# Side-chain replacements in a minibinder against an AIG2-like protein

The target is a gamma-glutamylcyclotransferase AIG2-like domain-containing protein from Actinomycetota.

Target sequence: MHRLPVAPPAACDPHRPGEAGAPLVVSSPHLLFVYGTLRPGEVRWHHLEPFVVGEGVPATVPGQLFDTGLEYPAAMFDRAGTIHGRVYQLAAATLDAALAHLDEVEGAVRGLYHRVVVGTSDGEQAWAYQCGDERLLVRHLEHGDWMLR

Starting binder: MEEELKSFKKLEKEFEKYKKKYPYISGFIVAIPHLFKTAYESGDIKRMKEVVSIFRKFLEIIKSAKSEKEARKKMLKLLRKLIAQ

This is the structural model for those sequences.
């Protein structure tokens, strides 16, 4: 049995002000950074594929990546380190539908993941799913790449 | 507008019969109702007709495809026509 910790809302709360000048940003990111099972060739790609435009690009974000021991990774983006993944553009016409669906898919891990904004190596802002339960941080993947696990 | 809504609801009902055939098409199915709802709320009859047309083709694909991979590939091509800008 598990449940979300009551604290810390600031670290995982999408209501946090943006990194800088958040009140001046009028729209949500149309980009999603993926680093695990949502990548092409991985078990959950079919949940993302209908909503992406183009082929995506390789990218990195700051943070640490862990193997949960449950056939999927967990990421912490507020730590030093490098996580390797890909950034996909989400089609504008279905942006809200895509985010709602992916939140459900990631929320099927019983609230263990939260959608946050991250800064990519190319200076873009993207959505990404951060682990909300430190018990999933079982084995640190020092290389930061789920594909090399 | 009501004609398109009736057509859409009929297709949703029929699609339920095939939902279990290919469990990994869920993202494609979810996209269609959202596109239709957006068009409906904006009163865009032309767009509603486009979504209904693509949804009908989804049904034909799931009936005729030889594999889930084939079905997803065909559905993706059609869905991208709806969302290309």
């Amino acid at each position: 049995m598990h449940r979300l910790p009551v604290a810390p809302p600031a670290a995982c709360d999408p209501h946090r002000p943006g990194e800088a000048g958040a009140p001046l940003v009028v729209s949500s990111p149309h980009l999603l950074f993926v680093y695990g099972t949502l990548r092409p060739g991985e078990v959950r790609w079919h949940h993302l594929e209908p909503f992406v435009v183009g082929e995506g690009v390789p990218a990195t974000v700051p943070g640490q990546l862990f193997d949960t021991g449950l056939e999927y990774p967990a990421a912490m983006f507020d730590r030093a380190g490098t996580i390797h993944g890909r950034v996909y553009q989400l089609a504008a016409a279905t942006l809200d539908a895509a985010l709602a669906h992916l939140d459900e898919v990631e929320g099927a891990v019983r609230g263990l993941y939260h959608r946050v904004v991250v800064g990519t190596s190319d200076g873009e802002q993207a959505w990404a799913y951060q682990c909300g339960d430190e018990r999933l941080l079982v084995r640190h993947l020092e290389h930061g790449d789920w594909m090399l696990r | 507008m009501e004609e398109e809504l009736k057509s859409f609801k009929k297709l949703e009902k029929e699609f339920e019969k095939y939902k279990k055939k290919y469990p990994y098409i869920s993202g494609f199915i979810v996209a269609i109702p959202h596109l239709f709802k957006t068009a409906y709320e904006s009163g865009d009859i032309k767009r509603m007709k486009e979504v209904v047309s693509i949804f009908r083709k989804f049904l034909e694909i799931i009936k005729s495809a030889k594999s889930e991979k084939e079905a997803r590939k065909k559905m993706l091509k059609l869905l991208r026509k709806l969302i290309a800008q």

Every structure and outcome here comes from computation, and none from a laboratory measurement.

## Trial 1: lysine in place of Glu2, phenylalanine of Tyr22, glutamate of Ser53, arginine of Lys57

These binder replacements leave predicted affinity about level with the template, the best design so far, which remains the starting sequence. They lie in helix 1, the following loop and helix 3. Neither design docks reliably, so no contacts can be assigned.

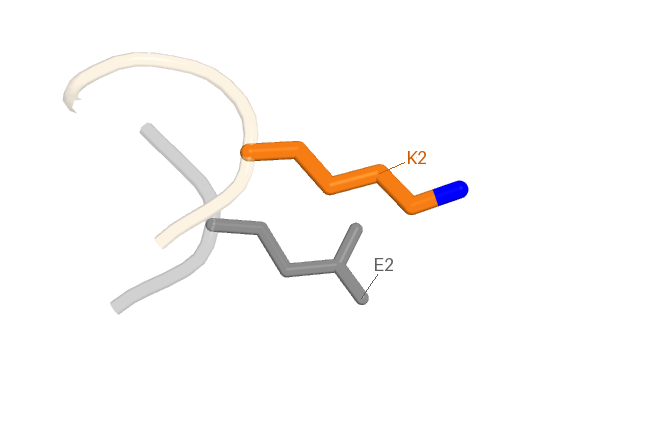
Lysine in place of Glu2, old side chain gray and new orange, with no target residue (blue in other close-ups) near enough to draw. These views use one predicted model apiece and draw its polar contacts as dashes; a bond that most other predictions lack is treated as absent in the text.

## Trial 2: leucine in place of Ala31, threonine of Leu35

Predicted affinity decreases. Helix 2 gains bulk at one position and polarity a turn later, but without a dependable binding mode the cause is unclear.

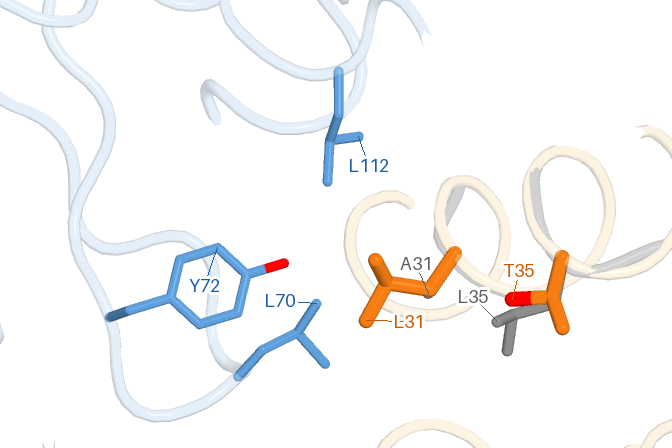
Binder Leu31 and Thr35, overlaid with the template, near target Leu70, Tyr72 and Leu112.

## Trial 3: threonine in place of Ser26, asparagine of Arg47

This pair lowers predicted affinity. It adds a branched side chain to helix 2 and removes a charge from helix 3; the binder's placement stays uncertain.

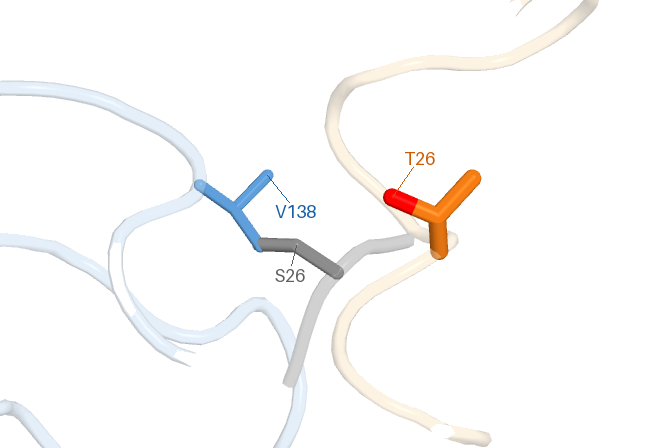
Binder Thr26, overlaid with the template, near target Val138.

## Trial 4: tyrosine in place of Gly27, leucine of His34

The result is a decrease in predicted affinity. Both replacements add hydrophobic surface to helix 2 without establishing a definite interface.

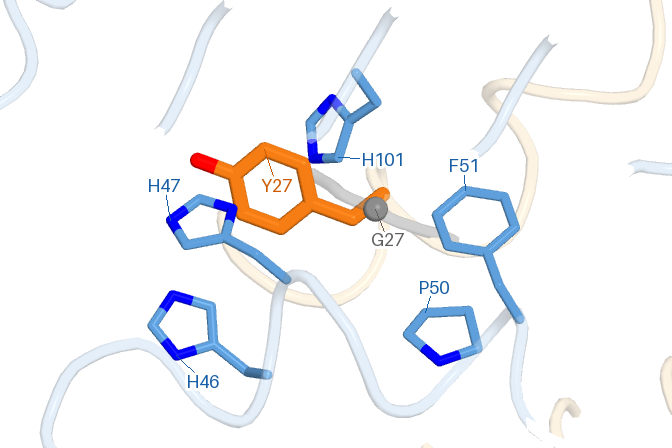
Tyrosine in place of Gly27, near target His46, His47, Pro50, Phe51 and His101.

## Trial 5: tyrosine in place of Lys19, Phe28 and His34, arginine of Leu76

Predicted affinity falls. The replacements span helices 1, 2 and 4, and there are no trustworthy contacts to separate their effects.

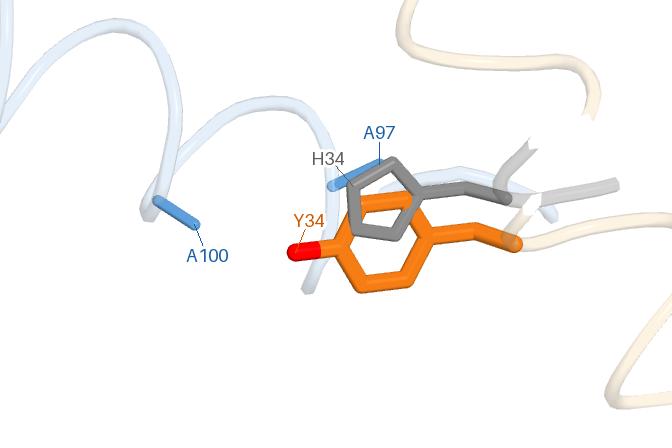
Tyrosine in place of His34, near target Ala97 and Ala100.

## Trial 6: tryptophan in place of Tyr24 and Ala31

With both tryptophans on helix 2, predicted affinity decreases. Large rings can bury much surface, but these give the binder no settled site.

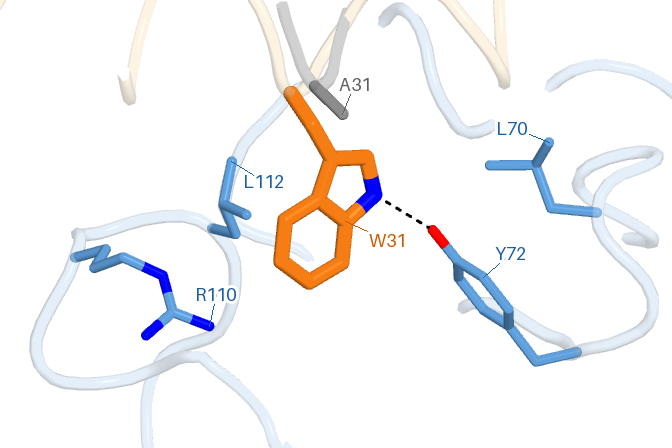
Binder Trp31, overlaid with the template, near target Leu70, Tyr72, Arg110 and Leu112.

## Trial 7: valine in place of Phe28 and Ala31

The valines reduce predicted affinity. Valine is a relatively poor helix former and may strain helix 2, though the docking is too uncertain to offer an explanation.

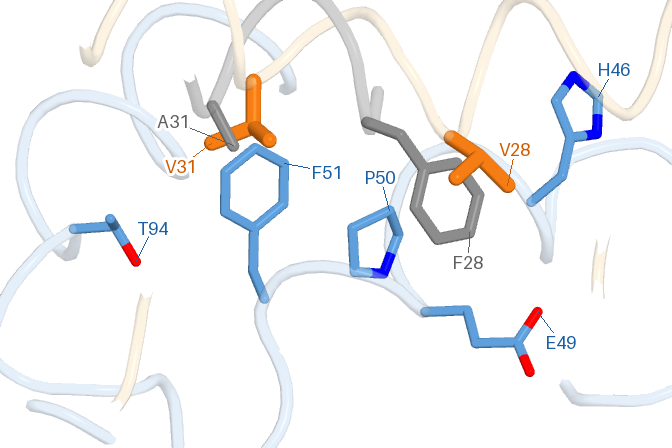
Binder Val28 and Val31 near target His46, Glu49, Pro50, Phe51 and Thr94.

## Trial 8: phenylalanine in place of Leu35, glutamine of Arg72, aspartate of Leu79, threonine of Ile83

Predicted affinity declines. Helix 2 gains a ring and helix 4 trades two hydrophobic side chains for polar ones, with the interface still unresolved.

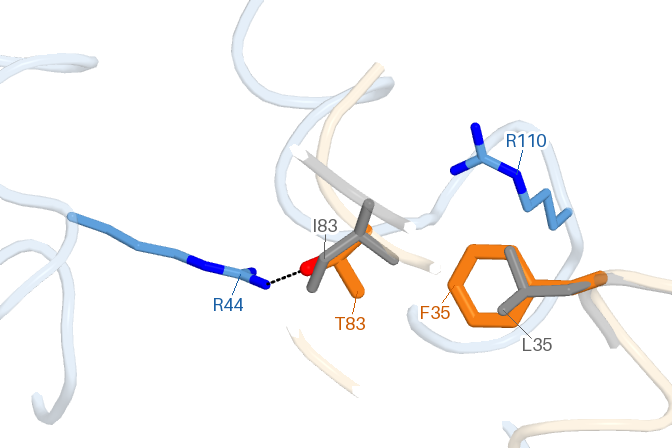
Binder Phe35 and Thr83, overlaid with the template, near target Arg44 and Arg110.

## Trial 9: tyrosine in place of Ser26 and Arg80

Predicted affinity decreases, leaving the starting sequence as the template. The added rings on helices 2 and 4 yield no reliable contacts.

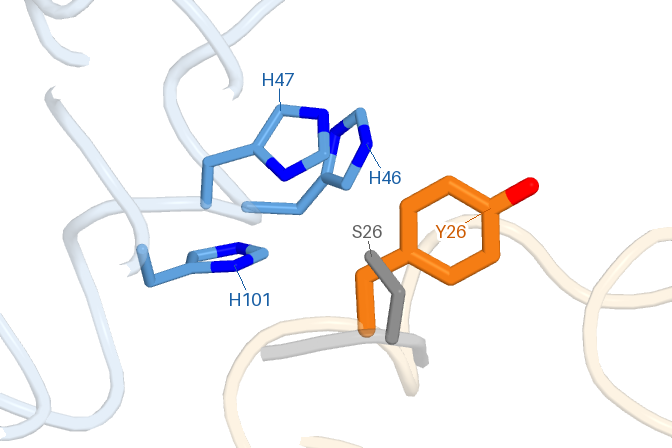
Tyrosine in place of Ser26, near target His46, His47 and His101.

## Trial 10: tyrosine in place of Phe28, lysine of Leu76

Predicted affinity increases, and a defined interface appears. On helix 2, binder Tyr28 hydrogen-bonds to target Glu49 and rests against target Pro50. From helix 4, binder Lys76 lies against the same glutamate and forms a salt bridge with it.

A hydroxyl and an amine plausibly suit this carboxylate better than two nonpolar groups do. Neither replacement is isolated, however, and the similar pair in trial 5 does not suffice, perhaps because of its arginine or the accompanying changes. Both replacements enter the template.

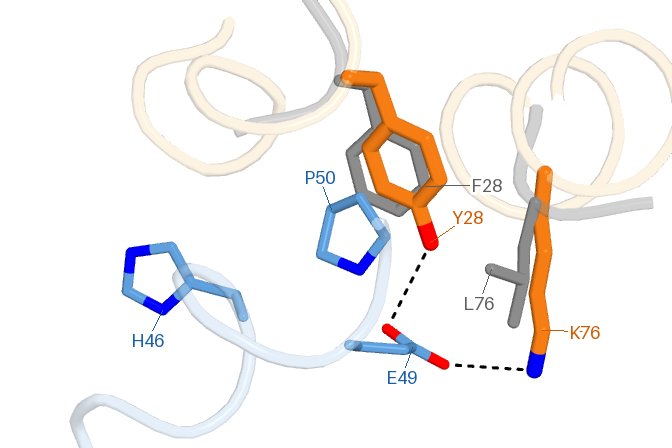
Binder Tyr28 and Lys76 with target His46, Glu49 and Pro50.

## Trial 11: valine in place of Gly27, leucine of Ile83

Predicted affinity drops sharply, and the defined interface disappears. In the template, Gly27 grazes target Pro50, Phe51 and His101, while Ile83, near the end of helix 4, contacts target Ala91. Valine may not fit where helix 2 approaches so closely, although either replacement could be responsible.

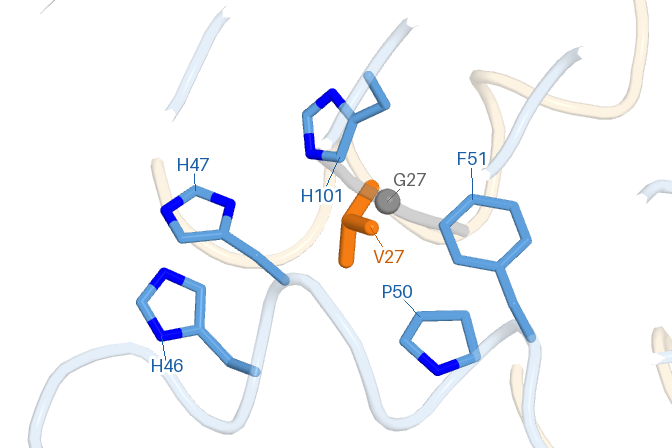
Binder Val27, superposed on the template, near target Pro50, Phe51 and His101.

## Trial 12: phenylalanine in place of Ser26, glutamate of Ala31, glutamine of Arg72, valine of Ile83

A large decrease in predicted affinity follows, and docking becomes unreliable. The template's Ser26 lightly touches target His47 and His101, its Ala31 target Phe51 and Thr94, and its Arg72 target Glu49. A carboxylate beside Phe51 could be costly, as could losing a positive charge near Glu49 or shortening the side chain against target Ala91.

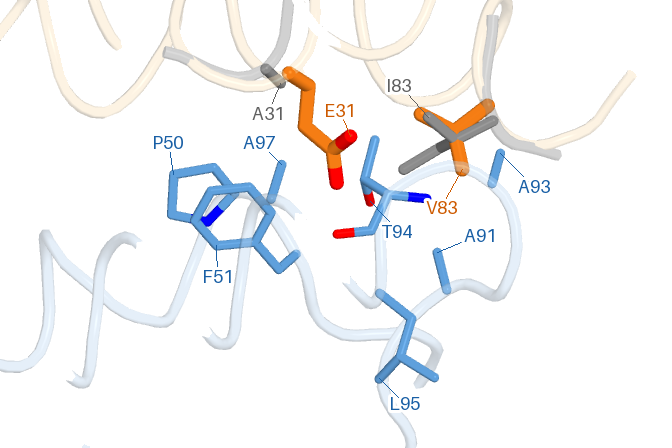
Binder Glu31 and Val83, superposed on the template, near target Pro50, Phe51, Ala91 and Thr94.

## Trial 13: isoleucine in place of Ala31, glutamate of Lys76

Predicted affinity falls steeply, and no clear binding mode survives. The lysine that paired with target Glu49 becomes a like charge, which probably repels it. Isoleucine may also crowd target Phe51 and Thr94.

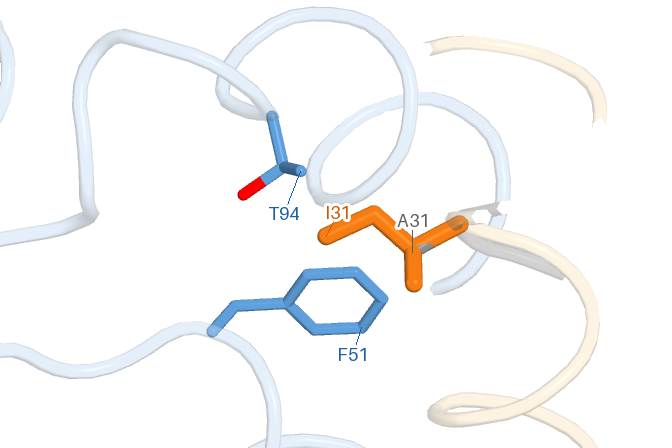
Binder Ile31, superposed on the template, near target Phe51 and Thr94.

## Trial 14: lysine in place of Tyr24, leucine of Ile83

Predicted affinity rises, and both replacements are carried forward. Early in helix 2, binder Lys24 leans on target His46 as the tyrosine did. Binder Leu83 exchanges isoleucine's firmer contact with target Ala91 for glancing ones with Pro50, Ala91, Ala93 and Thr94. These contacts do not explain the gain, but the tolerance of leucine points to Val27 as the likelier problem in trial 11.

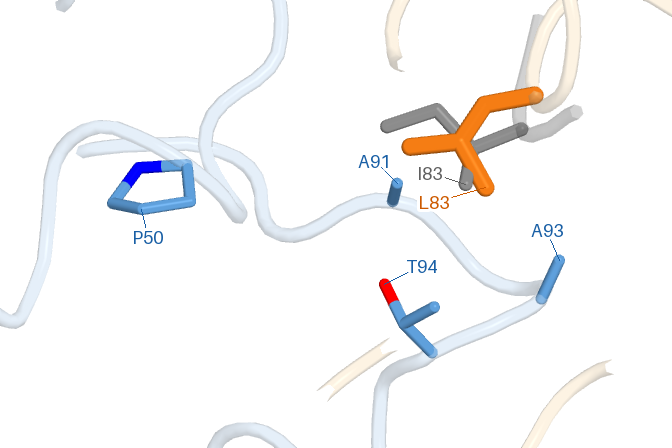
Leucine in place of Ile83, near target Pro50, Ala91, Ala93 and Thr94.

## Trial 15: phenylalanine in place of Tyr28, leucine of Val30

Together these decrease predicted affinity. Binder Phe28 sits against target Glu49 and Pro50 but lacks the hydroxyl for the hydrogen bond. Nearby on helix 2, Leu30 keeps valine's contact with target His101 and loses target Phe51. Either loss could account for the decrease.

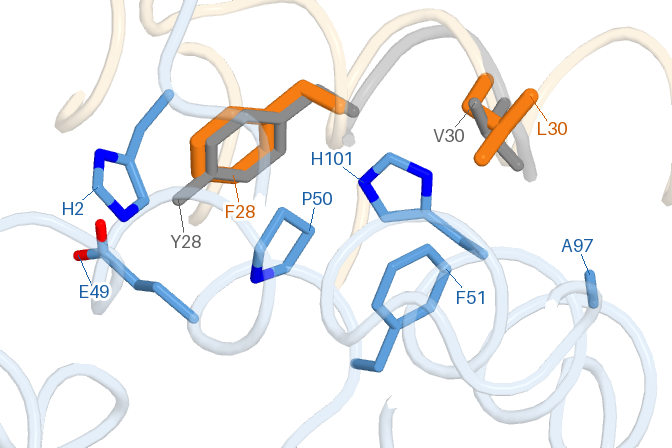
Binder Phe28 and Leu30 with target Glu49, Pro50, Phe51 and His101.

## Trial 16: alanine in place of Lys24, glutamine of Leu35

Predicted affinity decreases greatly, and the binder's position becomes uncertain. The template's Lys24 meets target His46, and its Leu35 covers target Ala93 and Thr94. Alanine is probably too short for the first contact, and glutamine may be too polar for the second.

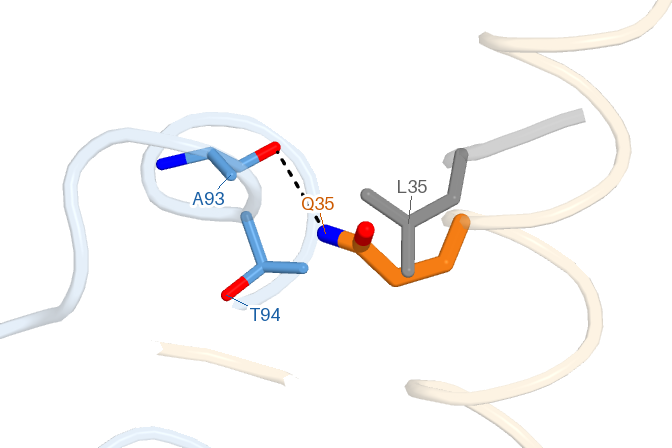
Glutamine in place of Leu35, near target Ala93 and Thr94.

## Trial 17: lysine in place of Glu3, alanine of Pro33, tyrosine of His34, valine of Thr38

Predicted affinity increases greatly, and all four replacements join the template. Where binder His34 contacted only target Ala97, the larger Tyr34 spreads across Thr94, Asp96 and Ala97. The other three positions make no lasting target contact before or after, though removing proline may steady helix 2.

Elsewhere, binder Ala31 settles against target Phe51 and binder Arg72 against target His46. Binder Lys76 trades its salt bridge with target Glu49 for a hydrogen bond to that residue's backbone. No single replacement can take the credit.

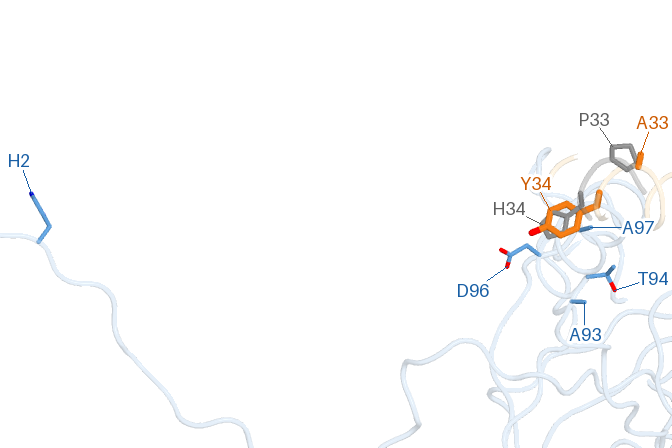
Binder Tyr34 and Ala33 with target Ala93, Thr94, Asp96 and Ala97.

## Trial 18: phenylalanine in place of Lys24, alanine of Val30, serine of Tyr34, valine of Leu79

Predicted affinity goes down. Binder Phe24 retains contact with target His46, but the smaller side chains withdraw: Ala30 loses target Phe51, Ser34 only skims target Ala93, Thr94 and Ala97, and Val79 scarcely reaches target Pro50, which leucine pressed against. Binder Leu35 also loses target Ala93. Thinner packing is the likely cause.

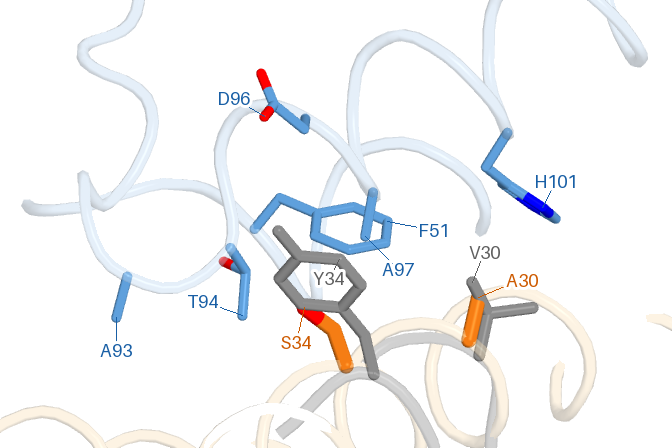
Binder Ser34 and Ala30 with target Phe51, Thr94, Asp96, Ala97 and His101.

## Trial 19: glutamate in place of Tyr34, proline of Lys76

The decrease in predicted affinity is large. Binder Glu34 keeps target Thr94 and Ala97 but loses Asp96, whose charge may repel it. The template's Lys76 hydrogen-bonds to the backbone of target Glu49, Pro50 and Val52; proline makes no persistent contact and may distort helix 4. Binder Leu35 again loses target Ala93.

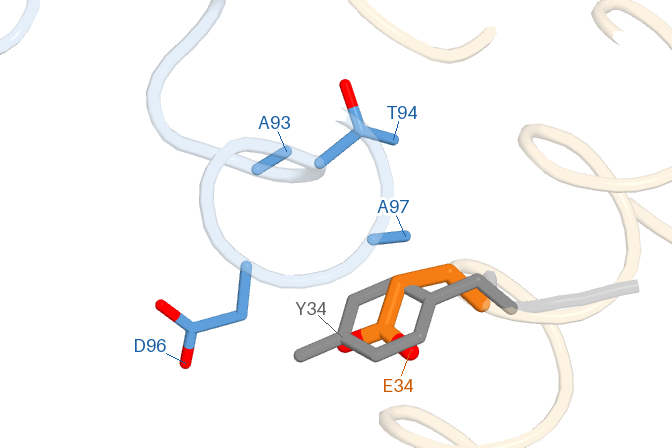
Glutamate in place of Tyr34, near target Ala93, Thr94, Asp96 and Ala97.

## The final design

The best design comes from trial 17, with predicted affinity far above that of the start. It carries Lys3, Lys24, Tyr28, Ala33, Tyr34, Val38, Lys76 and Leu83.

Final binder: MEKELKSFKKLEKEFEKYKKKYPKISGYIVAIAYLFKVAYESGDIKRMKEVVSIFRKFLEIIKSAKSEKEARKKMKKLLRKLLAQ

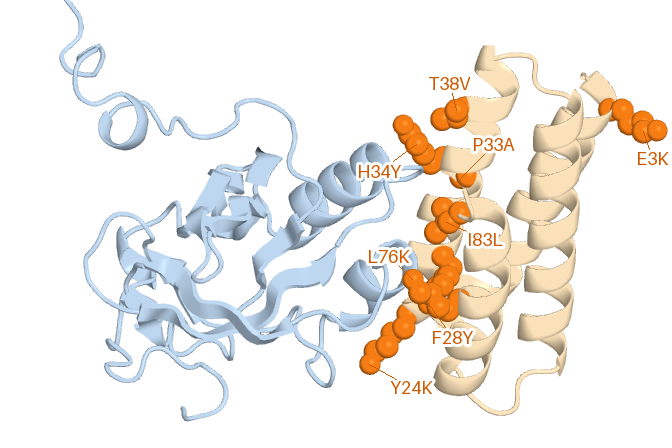
The final complex, target pale blue and binder pale orange, with side chains that differ from the start as orange spheres.

## What this target wants from a binder

The predictions favor an interface built from binder helices 2 and 4. Because every trial combines replacements, individual preferences are inferences.

Around target Glu49, they favor hydrogen-bond donors and positive charge. Binder Tyr28 and Arg72 engage the carboxylate, while binder Lys76 reaches the neighboring backbone.

Around that polar center, they favor close packing. Binder position 34 suits a broad, neutral ring over target Thr94, Asp96 and Ala97. Aliphatic binder residues supply much of the rest: Val30 on target Phe51 and His101, Leu35 on target Ala93 and Thr94, Leu79 on target Pro50, and Leu83 on target Ala91. Binder position 24 appears to need enough length to reach target His46, whereas Gly27 and Ala31 seem best kept small.

The predictions disfavor binders with acidic residues at 31, 34 or 76, proline at 76, polar residues at 35, or shortened side chains at the packing positions.